# Editing an antibody Fv against a Barwin domain-containing protein

The target was a Barwin domain-containing protein from the Chlorella clade.

Target sequence: MSASADSASPSPPSTPSVGAFASSSSSNNDGKCLNGSEATLVQYLGPVRSTYHFYHPDYNVSTVYCADSFAGKARSWDLEFPWVAYCAPFLGGMTQDKCGKLLRITNASGGMRLIVRVVDSCGNNGMDLDQQSAFNPLDTEGSGYLQGYINLTLELVEC

Starting heavy and light variable domains, each numbered sequentially: VH: QVQLVQSGAEVKKPGASVKVSCKASGYTKTFLPSHWVRQAPGQRPEWMGWIIPAFGNTKYSQKFQDRVNLTRDTSASTVFMELINLRFEDTAIYYCIRLDGGGPWGQGTLVTVSS VL: EIVLTQSPLSLPVTLGQPASISCRSSQDLQNGDGDNFLNWFQQRPGQSPRRLIYKASNRDSGVPDRFSGSGSGTDFTLRISRVEAEDIGVYYCMQDITGRLTFGQGTRLEIK

In silico complex, binder last:
């Protein structure tokens, strides 16, 4: 089906030939800001390899690299977007002035996009995405956790 | 802690649809998935899908993808599960679940499909 | 699909004695960071499930310390060091490594 399906369709998930509820998560992953507004592109950065980290249930926000950037801010700021640890070489690497910045990331294979907030540093010259809120949604084939990474393109954006 | 409060029990006829709501209170991490499972009498819970309330992203189990639709309200504090073309075997308790904030489950919504 | 198999399915125990429940996964639940994406839930009669353990061995807040989880990869164990009457119910393991959830068959714990 995927090889011969949707000969009239421009993208694979957009033209199901079956019932009204033909499902795909790709139609909702548009890389927009909260409330659906468009992000402003600041700078295209380039390709990056992302691994994962588990921030989810009990990670102490005071232990991340950007912990001081959370001090004195409303807690909703650090809860609005999925978290990423940043250590890519773009923008002069990870420094405190990167804390809180928004990155639009695009899955190399399918055009799925998310916006994530920089909260932490890492050591792999790329990124660590929170596994449940960012890595798994972008890993549309489900094989990335065994491989240990996914390939993404990276943009600095503002909302 | 996070509490998940679901809408009340429903009785439906075969072929109808049902829409169950789940409101999170005391919790603001809307970028994390909200899951839906159901539990038929005497059976293990069965995953139906997830939605990320902040962005509307969804993923569905293959079994339910033709008949389930997950949505959210504009505040992202409430998510909804709609199941269409109901059958007798859809009789179950439907739960919303978060895996953060202590792993809470909603109180459950009994959907009974009977003629 | 990741299949979880629990044993035993029925577990009669004497009050005050230990109990152990096994969960085996058809696929490795350990990610590249070494985290094991296996959870344990307790479902008391007539109630919704309550999470006891996440990431194989981490006890949720408010869960008594007589509950412990262990294991890695494909083999996991929930242990109750001293069973109490309130522990009656069905126990499920659940995996969340890819974001799709699957549950074990459940283990019914009863006082004999």
């Amino acid at each position: 089906m995927s090889a011969s399906a949707d000969s009239a369709s421009p993208s694979p998930p957009s033209t199901p030939s079956v019932g009204a509820f033909a499902s795909s998560s790709s139609s909702n992953n548009d890389g927009k800001c909260l409330n659906g507004s468009e992000a402003t592109l600041v700078q295209y950065l380039g390709p990056v390899r992302s691994t994962y980290h588990f921030y989810h249930p009990d990670y102490n926000v005071s232990t991340v690299y950007c912990a001081d950037s959370f001090a004195g801010k409303a807690r909703s700021w650090d809860l609005e977007f999925p978290w990423v640890a940043y250590c890519a070489p773009f923008l002069g690497g990870m420094t405190q002035d990167k804390c809180g910045k928004l990155l639009r990331i695009t899955n190399a294979s399918g055009g799925m996009r998310l916006i994530v907030r920089v909260v932490d540093s890492c050591g792999n010259n790329g990124m660590d995405l929170d596994q449940q809120s960012a890595f798994n949604p972008l890993d549309t084939e489900g094989s990335g956790y065994l491989q240990g990474y996914i390939n993404l393109t990276l943009e600095l954006v503002e909302c | 802690q996070v509490q998940l409060v679901q809408s009340g029990a429903e009785v439906k006829k075969p072929g109808a649809s049902v829409k169950v709501s789940c409101k999170a209170s005391g919790y603001t991490k809307t970028f994390l998935p909200s899951h839906w499972v159901r539990q038929a009498p005497g059976q293990r819970p069965e995953w139906m899908g997830w939605i990320i309330p902040a962005f509307g992203n969804t993923k569905y189990s293959q079994k339910f993808q033709d008949r389930v639709n997950l949505t959210r309200d504009t505040s992202a504090s409430t998510v909804f599960m709609e199941l269409i073309n109901l059958r007798f075997e859809d009789t179950a308790i439907y739960y919303c679940i978060r895996l953060d904030g202590g792993g809470p489950w909603g109180q459950g919504t009994l959907v009974t499909v009977s003629s | 699909e990741i299949v979880l198999t629990q044993s035993p399915l029925s577990l009669p125990v004497t009050l005050g004695q230990p109990a152990s429940i096994s969960c085996r996964s058809s696929q490795d639940l350990q990610n590249g960071d070494g985290d094991n994406f296996l959870n344990w839930f307790q479902q008391r009669p007539g109630q919704s499930p309550r999470r006891l353990i996440y990431k194989a061995s981490n006890r949720d807040s408010g869960v008594p310390d007589r509950f412990s989880g262990s294991g890695s990869g494909t083999d996991f164990t929930l242990r109750i060091s001293r069973v109490e009457a309130e522990d009656i119910g069905v126990y499920y393991c659940m995996q969340d490594i890819t974001g799709r959830l699957t549950f074990g068959q459940g283990t019914r714990l009863e006082i004999k």

All structures and binding outcomes here came from a model, and none was measured.

## Mutant 1: heavy K to Y at position 29, heavy L to M at position 99

Heavy K29 rested against target L79, while heavy L99 grazed target P57 and Q132. In terms of predicted binding, the tyrosine and methionine together made the binder inferior to the starting design. The mutant could not be placed reliably, so contacts offered no explanation.

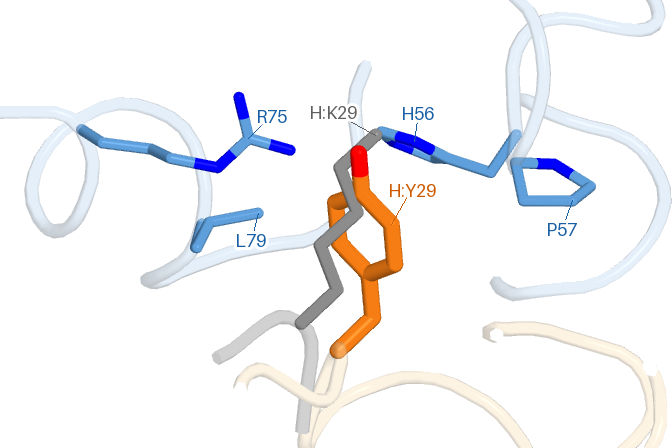
Heavy K to Y at position 29, with the old side chain gray, the new one orange, and target H56, P57, R75 and L79 blue. Each close-up shows one of several predicted models, with close polar atoms joined by dashes; only those that persist from model to model count as bonds in the text.

## Mutant 2: heavy T to I at position 28, light F to M at position 37

Heavy T28 brushed target L79, and light F37 lay against target F54 and Q131. Edited this way, the binder was expected to bind much less strongly. Its placement was uncertain. Methionine may have been a poor substitute for a flat ring beside F54, but neither edit was tested alone.

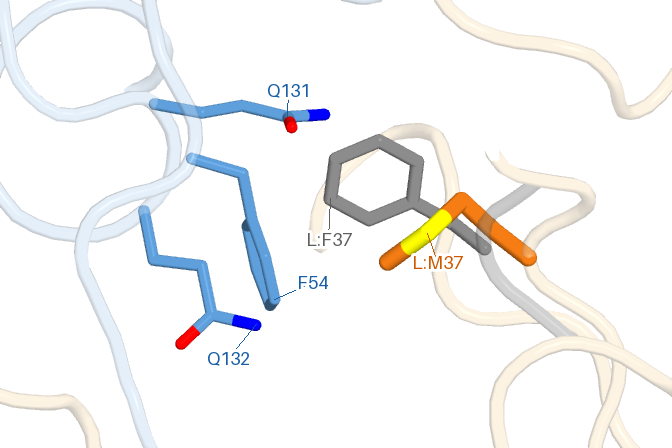
Light F to M at position 37, with target F54, Q131 and Q132.

## Mutant 3: heavy F to R at position 55

Heavy F55, in CDR-H2, sat against target L34, F81 and P82. Arginine here weakened predicted binding. No dependable structure emerged, but a charged group plausibly suited this hydrophobic patch poorly.

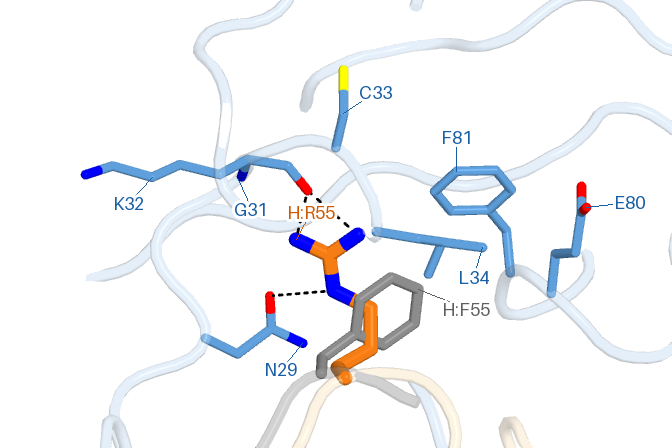
Heavy F to R at position 55, with target residues including L34, E80 and F81.

## Mutant 4: heavy T to A at position 58, light D to E at position 33

Heavy T58 lay at the fringe of target N28, and light D33 just reached target Y52 and H53. This mutant was computed to bind more weakly than the starting design. Its position on the target was unresolved, and the slight original contacts did not explain the loss.

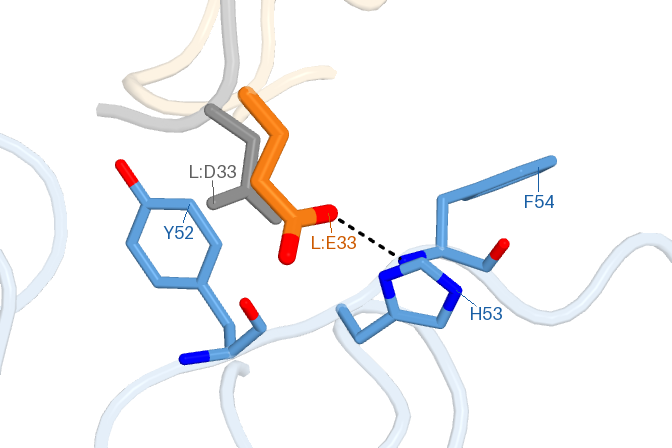
Light D to E at position 33, with target Y52, H53 and F54.

## Mutant 5: heavy D to H at position 100, light N to F at position 31

Heavy D100 had no consistent target contact, whereas light N31 leaned on target Y52 and hydrogen-bonded to Q131. Per the model, the pair probably impaired recognition severely. No trustworthy arrangement was found. Phenylalanine cannot reproduce an amide's hydrogen bond, which may have mattered, though the histidine could also have contributed.

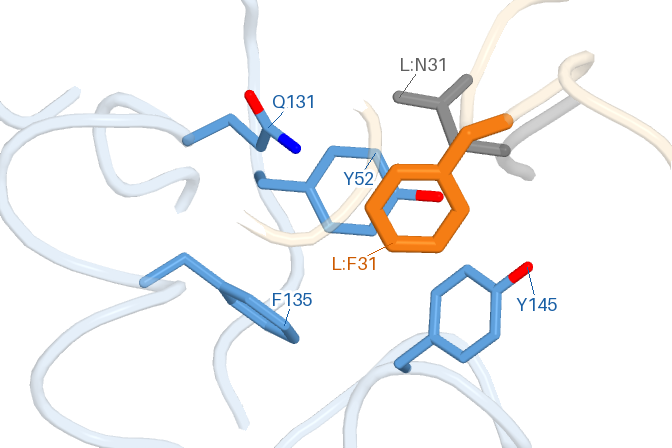
Light N to F at position 31, with target Y52, Q131, F135 and Y145.

## Mutant 6: heavy L to Q at position 99, light G to K at position 32

Heavy L99 skimmed target P57 and Q132, and light G32 hydrogen-bonded through its backbone to target Y52. For this mutant, predicted binding strength grew, and both edits were carried forward.

Light K32 kept the backbone bond and added side-chain contact with the target strand at T51 and Y52. Heavy Q99 only grazed Q132. The binder also shifted, bringing heavy F31 against target D78. Lysine's long hydrocarbon stem may have covered surface that glycine left bare, although its contribution was not isolated.

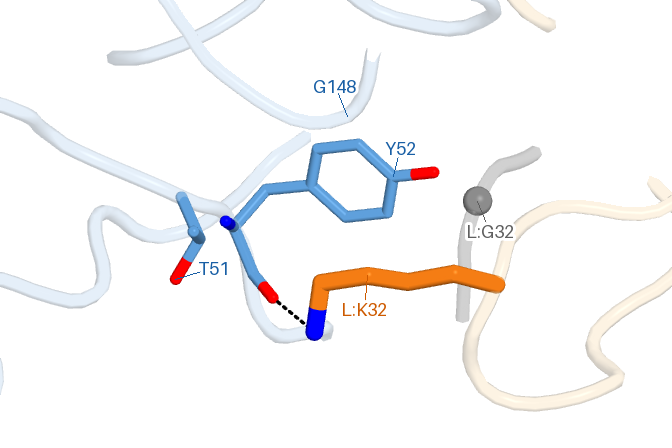
Light G to K at position 32, with target T51, Y52 and G148.

## Mutant 7: heavy T to V at position 30

Heavy T30 made only glancing contact with target L79. Valine presumably left the binder's modelled affinity on par with the best design so far, and it was not kept. It touched L79 just as lightly, suggesting that threonine's hydroxyl mattered little here.

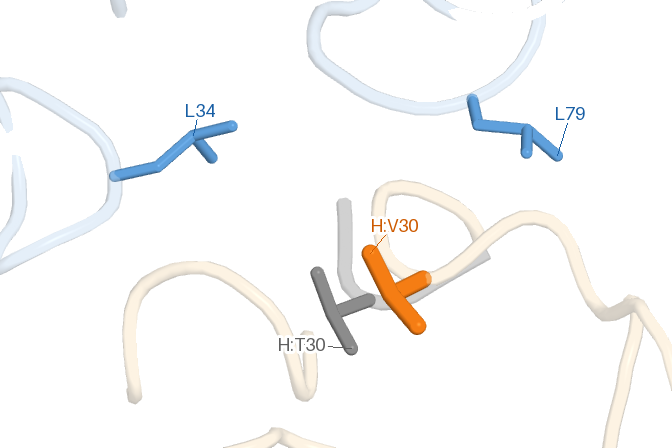
Heavy T to V at position 30, with target L34 and L79.

## Mutant 8: heavy N to T at position 57, light I to V at position 97

Heavy N57 touched target M112 and hydrogen-bonded to the R113 backbone. Light I97 lay against target Y145, with backbone bonds to Q131 and N136. With both edits, the binder was expected to bind about as strongly, and neither was retained.

Light V97 preserved the isoleucine's contacts. Heavy T57 stayed against M112 but bonded to target D30 instead. As the binder shifted, heavy F31 left target D78, and heavy framework residues N69 and I84 left target F21. Gains and losses may have balanced.

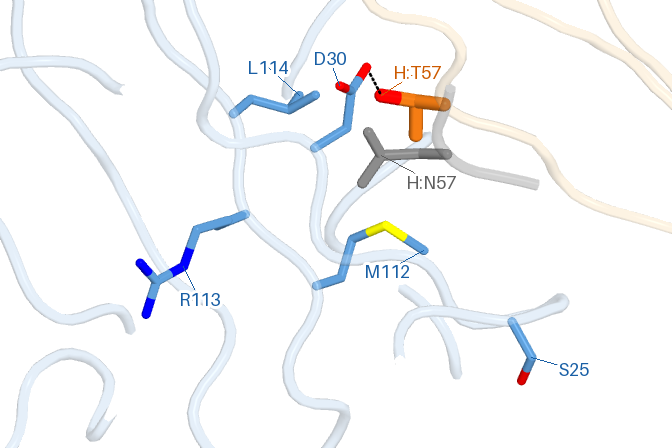
Heavy N to T at position 57, with target residues including D30, M112 and R113.

## Mutant 9: heavy F to K at position 31, light K to F at position 32

Heavy F31 nestled among target D78, L79, E80, F81, P82 and S133. Light K32 contacted target T51 and Y52. The two edits greatly weakened predicted binding.

In the shifted complex, heavy K31 merely brushed L79 and S133. Light F32 kept its backbone bond and contact with Y52, and exchanged T51 for target Q147 and G148. Losing the well-surrounded heavy-chain ring seemed the likelier cause, though the edits were not separated.

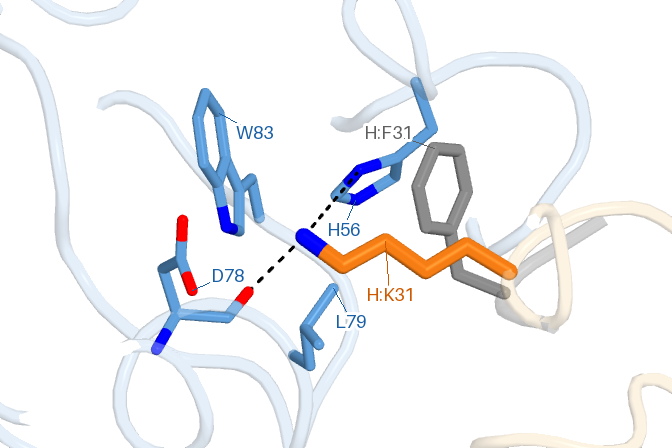
Heavy F to K at position 31, with the old binder laid onto the new pose and target H56, D78, L79 and W83.

## Mutant 10: heavy F to I at position 55

Heavy F55 now rested on target F81 and P82. This mutant was computed to bind about as strongly as the best design so far, so phenylalanine stayed. The binder moved, leaving isoleucine in faint contact with target D30 and L114. The ring was apparently dispensable, and the earlier arginine may have suffered from its charge or length.

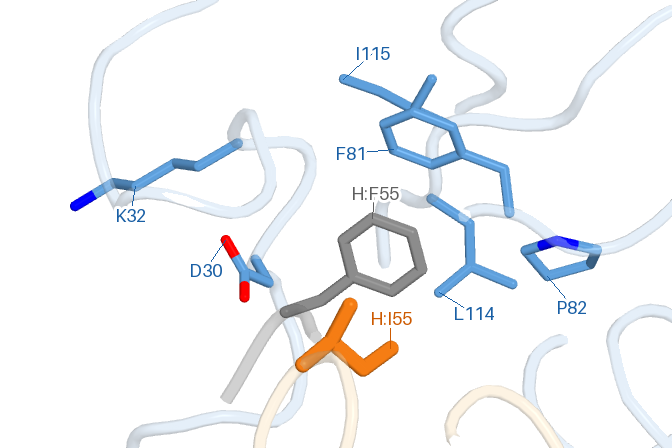
Heavy F to I at position 55, with target residues including D30, F81, P82 and L114.

## Mutant 11: heavy P to L at position 33

Heavy P33, in CDR-H1, lightly touched target Q132 and P137. Per the model, leucine probably enhanced recognition by a large margin, and it was carried forward.

Leucine touched the same residues just as lightly, so direct contacts did not explain the gain. The binder shifted: light F37 reached target Q132, while heavy L32 left target S133 and heavy I52 left P137. Proline restricts backbone geometry, and replacing it may have let the loop settle more favorably.

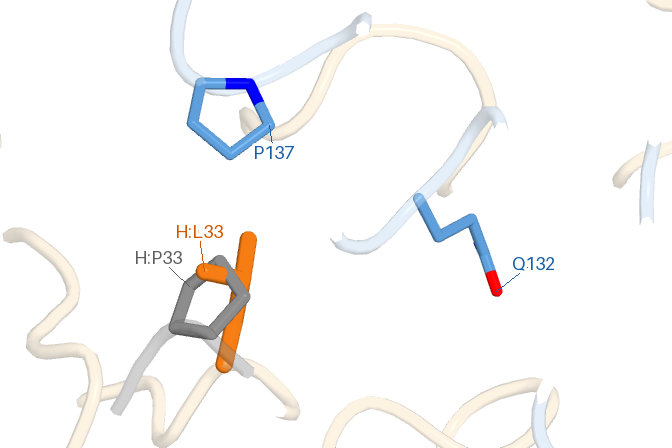
Heavy P to L at position 33, with target Q132 and P137.

## Mutant 12: heavy K to R at position 29, light I to P at position 97

Heavy K29 lay against target L79 and now bonded to the P57 backbone. Light I97 still contacted target Q131, N136 and Y145. For this mutant, predicted binding strength shrank.

Heavy R29 kept L79 and traded the P57 bond for a salt bridge and hydrogen bond with target D78. Light P97 preserved the isoleucine's contacts, but its surroundings changed. Light Q27 and D28 lost their bonds to Y145, light Q30 and N31 gained backbone bonds to it, and light T98 left target G142. Proline may have disturbed these loops, and the new salt bridge did not secure a net gain.

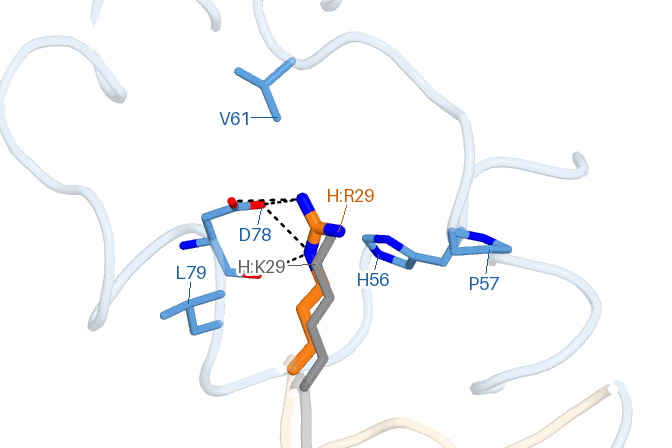
Heavy K to R at position 29, with target residues including P57, D78 and L79.

## Mutant 13: light D to G at position 96

Light D96, in CDR-L3, bonded through its backbone to target Q132. In terms of predicted binding, glycine presumably left the binder level with the best design so far, and it was not adopted.

Light G96 only grazed target N136, and light F37 lost Q131 and Q132. Meanwhile, heavy Q99 gained target P57, and light Q30 replaced light Q27 in bonding to Y145. These exchanges may have offset one another.

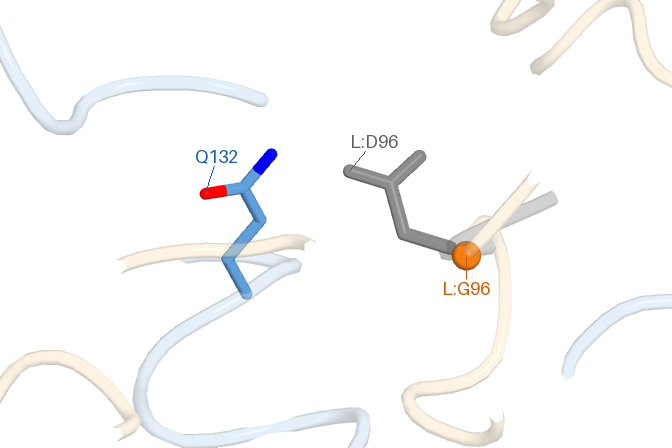
Light D to G at position 96, with target Q132.

## Mutant 14: heavy K to R at position 29, light G to A at position 99

Heavy K29 contacted target L79 and the P57 backbone, while light G99 scarcely reached target N136. Given arginine and alanine, the binder was expected to bind more strongly, and both edits were kept.

Heavy R29 lay against L79 with neither the P57 bond nor the D78 salt bridge. Light A99 now pressed against N136, its methyl group perhaps filling a small gap. Since arginine also appeared in the weaker mutant 12, the accompanying light-chain edit probably made the difference, although arginine was never tested alone.

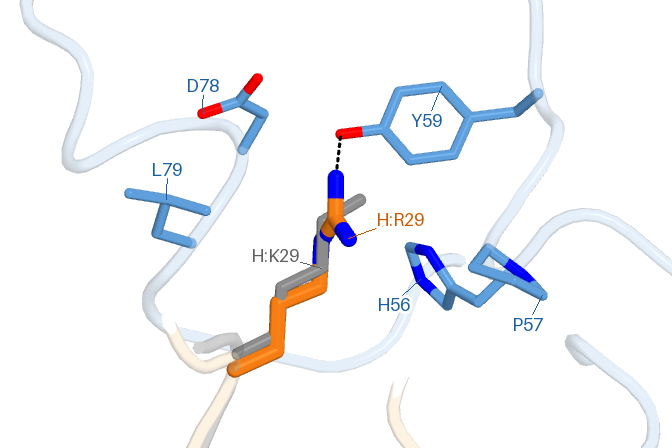
Heavy K to R at position 29, with target residues including P57, D78 and L79.

## Mutant 15: heavy D to E at position 100

Heavy D100, in CDR-H3, still lacked a stable target partner. Glutamate left predicted binding essentially unchanged and was not kept. The longer side chain just reached target P57, and heavy Q99 settled against target Q132, apparently adding too little to matter.

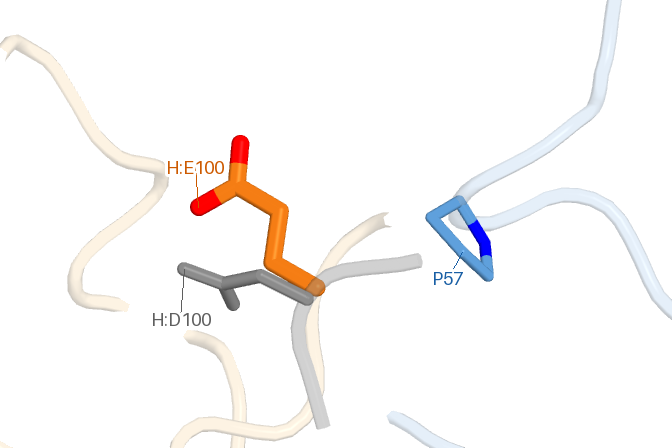
Heavy D to E at position 100, with target P57.

## Mutant 16: heavy K to Y at position 59, heavy G to R at position 101

Heavy K59 skimmed target T140, and heavy G101 skimmed target P57. This mutant was computed to bind about as strongly as the best design so far, and neither edit was retained.

Heavy Y59 lay against T140 and bonded to its backbone, as light R100 now also did. Heavy R101 bonded to target H56 and touched P57. The cost of shedding water and immobilizing larger side chains may have cancelled these additions.

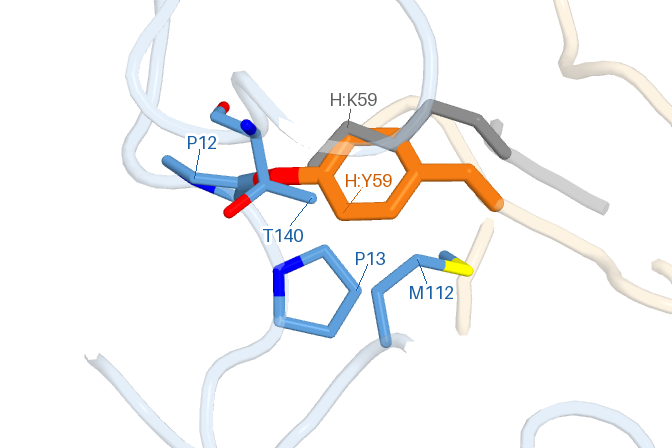
Heavy K to Y at position 59, with target P12, P13, M112 and T140.

## The final design

Mutant 14 was the overall best, predicted to bind far better than the start, with a confidently modelled interface. Its heavy chain carried K to R at position 29, P to L at position 33 and L to Q at position 99. Its light chain carried G to K at position 32 and G to A at position 99.

Final sequences: VH: QVQLVQSGAEVKKPGASVKVSCKASGYTRTFLLSHWVRQAPGQRPEWMGWIIPAFGNTKYSQKFQDRVNLTRDTSASTVFMELINLRFEDTAIYYCIRQDGGGPWGQGTLVTVSS VL: EIVLTQSPLSLPVTLGQPASISCRSSQDLQNKDGDNFLNWFQQRPGQSPRRLIYKASNRDSGVPDRFSGSGSGTDFTLRISRVEAEDIGVYYCMQDITARLTFGQGTRLEIK

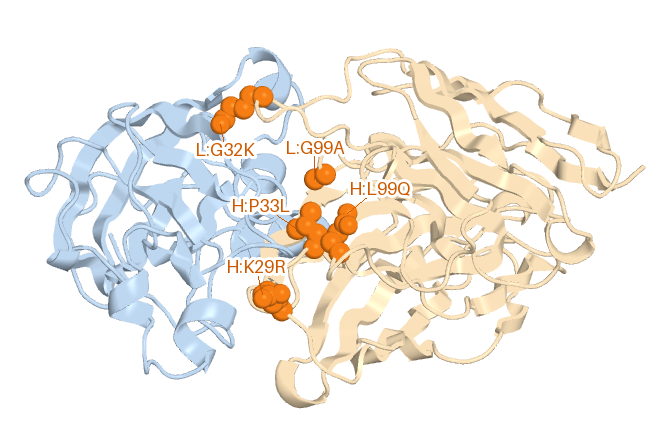
The whole final complex, with the target pale blue, the binder pale orange, and side chains that differ from the start as orange spheres.

## What the predictions favored against this target

On the heavy chain, the predictions favored an aromatic ring at position 31, against target L79 through P82, and a hydrophobic side chain at position 55. Leucine in place of proline at position 33, beside target P137, gave the only gain traceable to a single edit. Heavy W50 and N57 extended the interface to target M112.

On the light chain, the favored design placed an amide at position 31 to bond with target Q131, lysine at position 32 along Y52, and a ring at position 37 against F54. It used a branched hydrophobic residue at position 97 against Y145 and a small alanine at position 99 against N136. Evidence for these preferences came from paired edits.

The predictions argued against arginine at heavy position 55 and, less directly, against lysine at heavy 31, tyrosine at heavy 29, phenylalanine at light 31, methionine at light 37 and proline at light 97. Extra hydrogen bonds or a salt bridge did not by themselves ensure stronger predicted binding.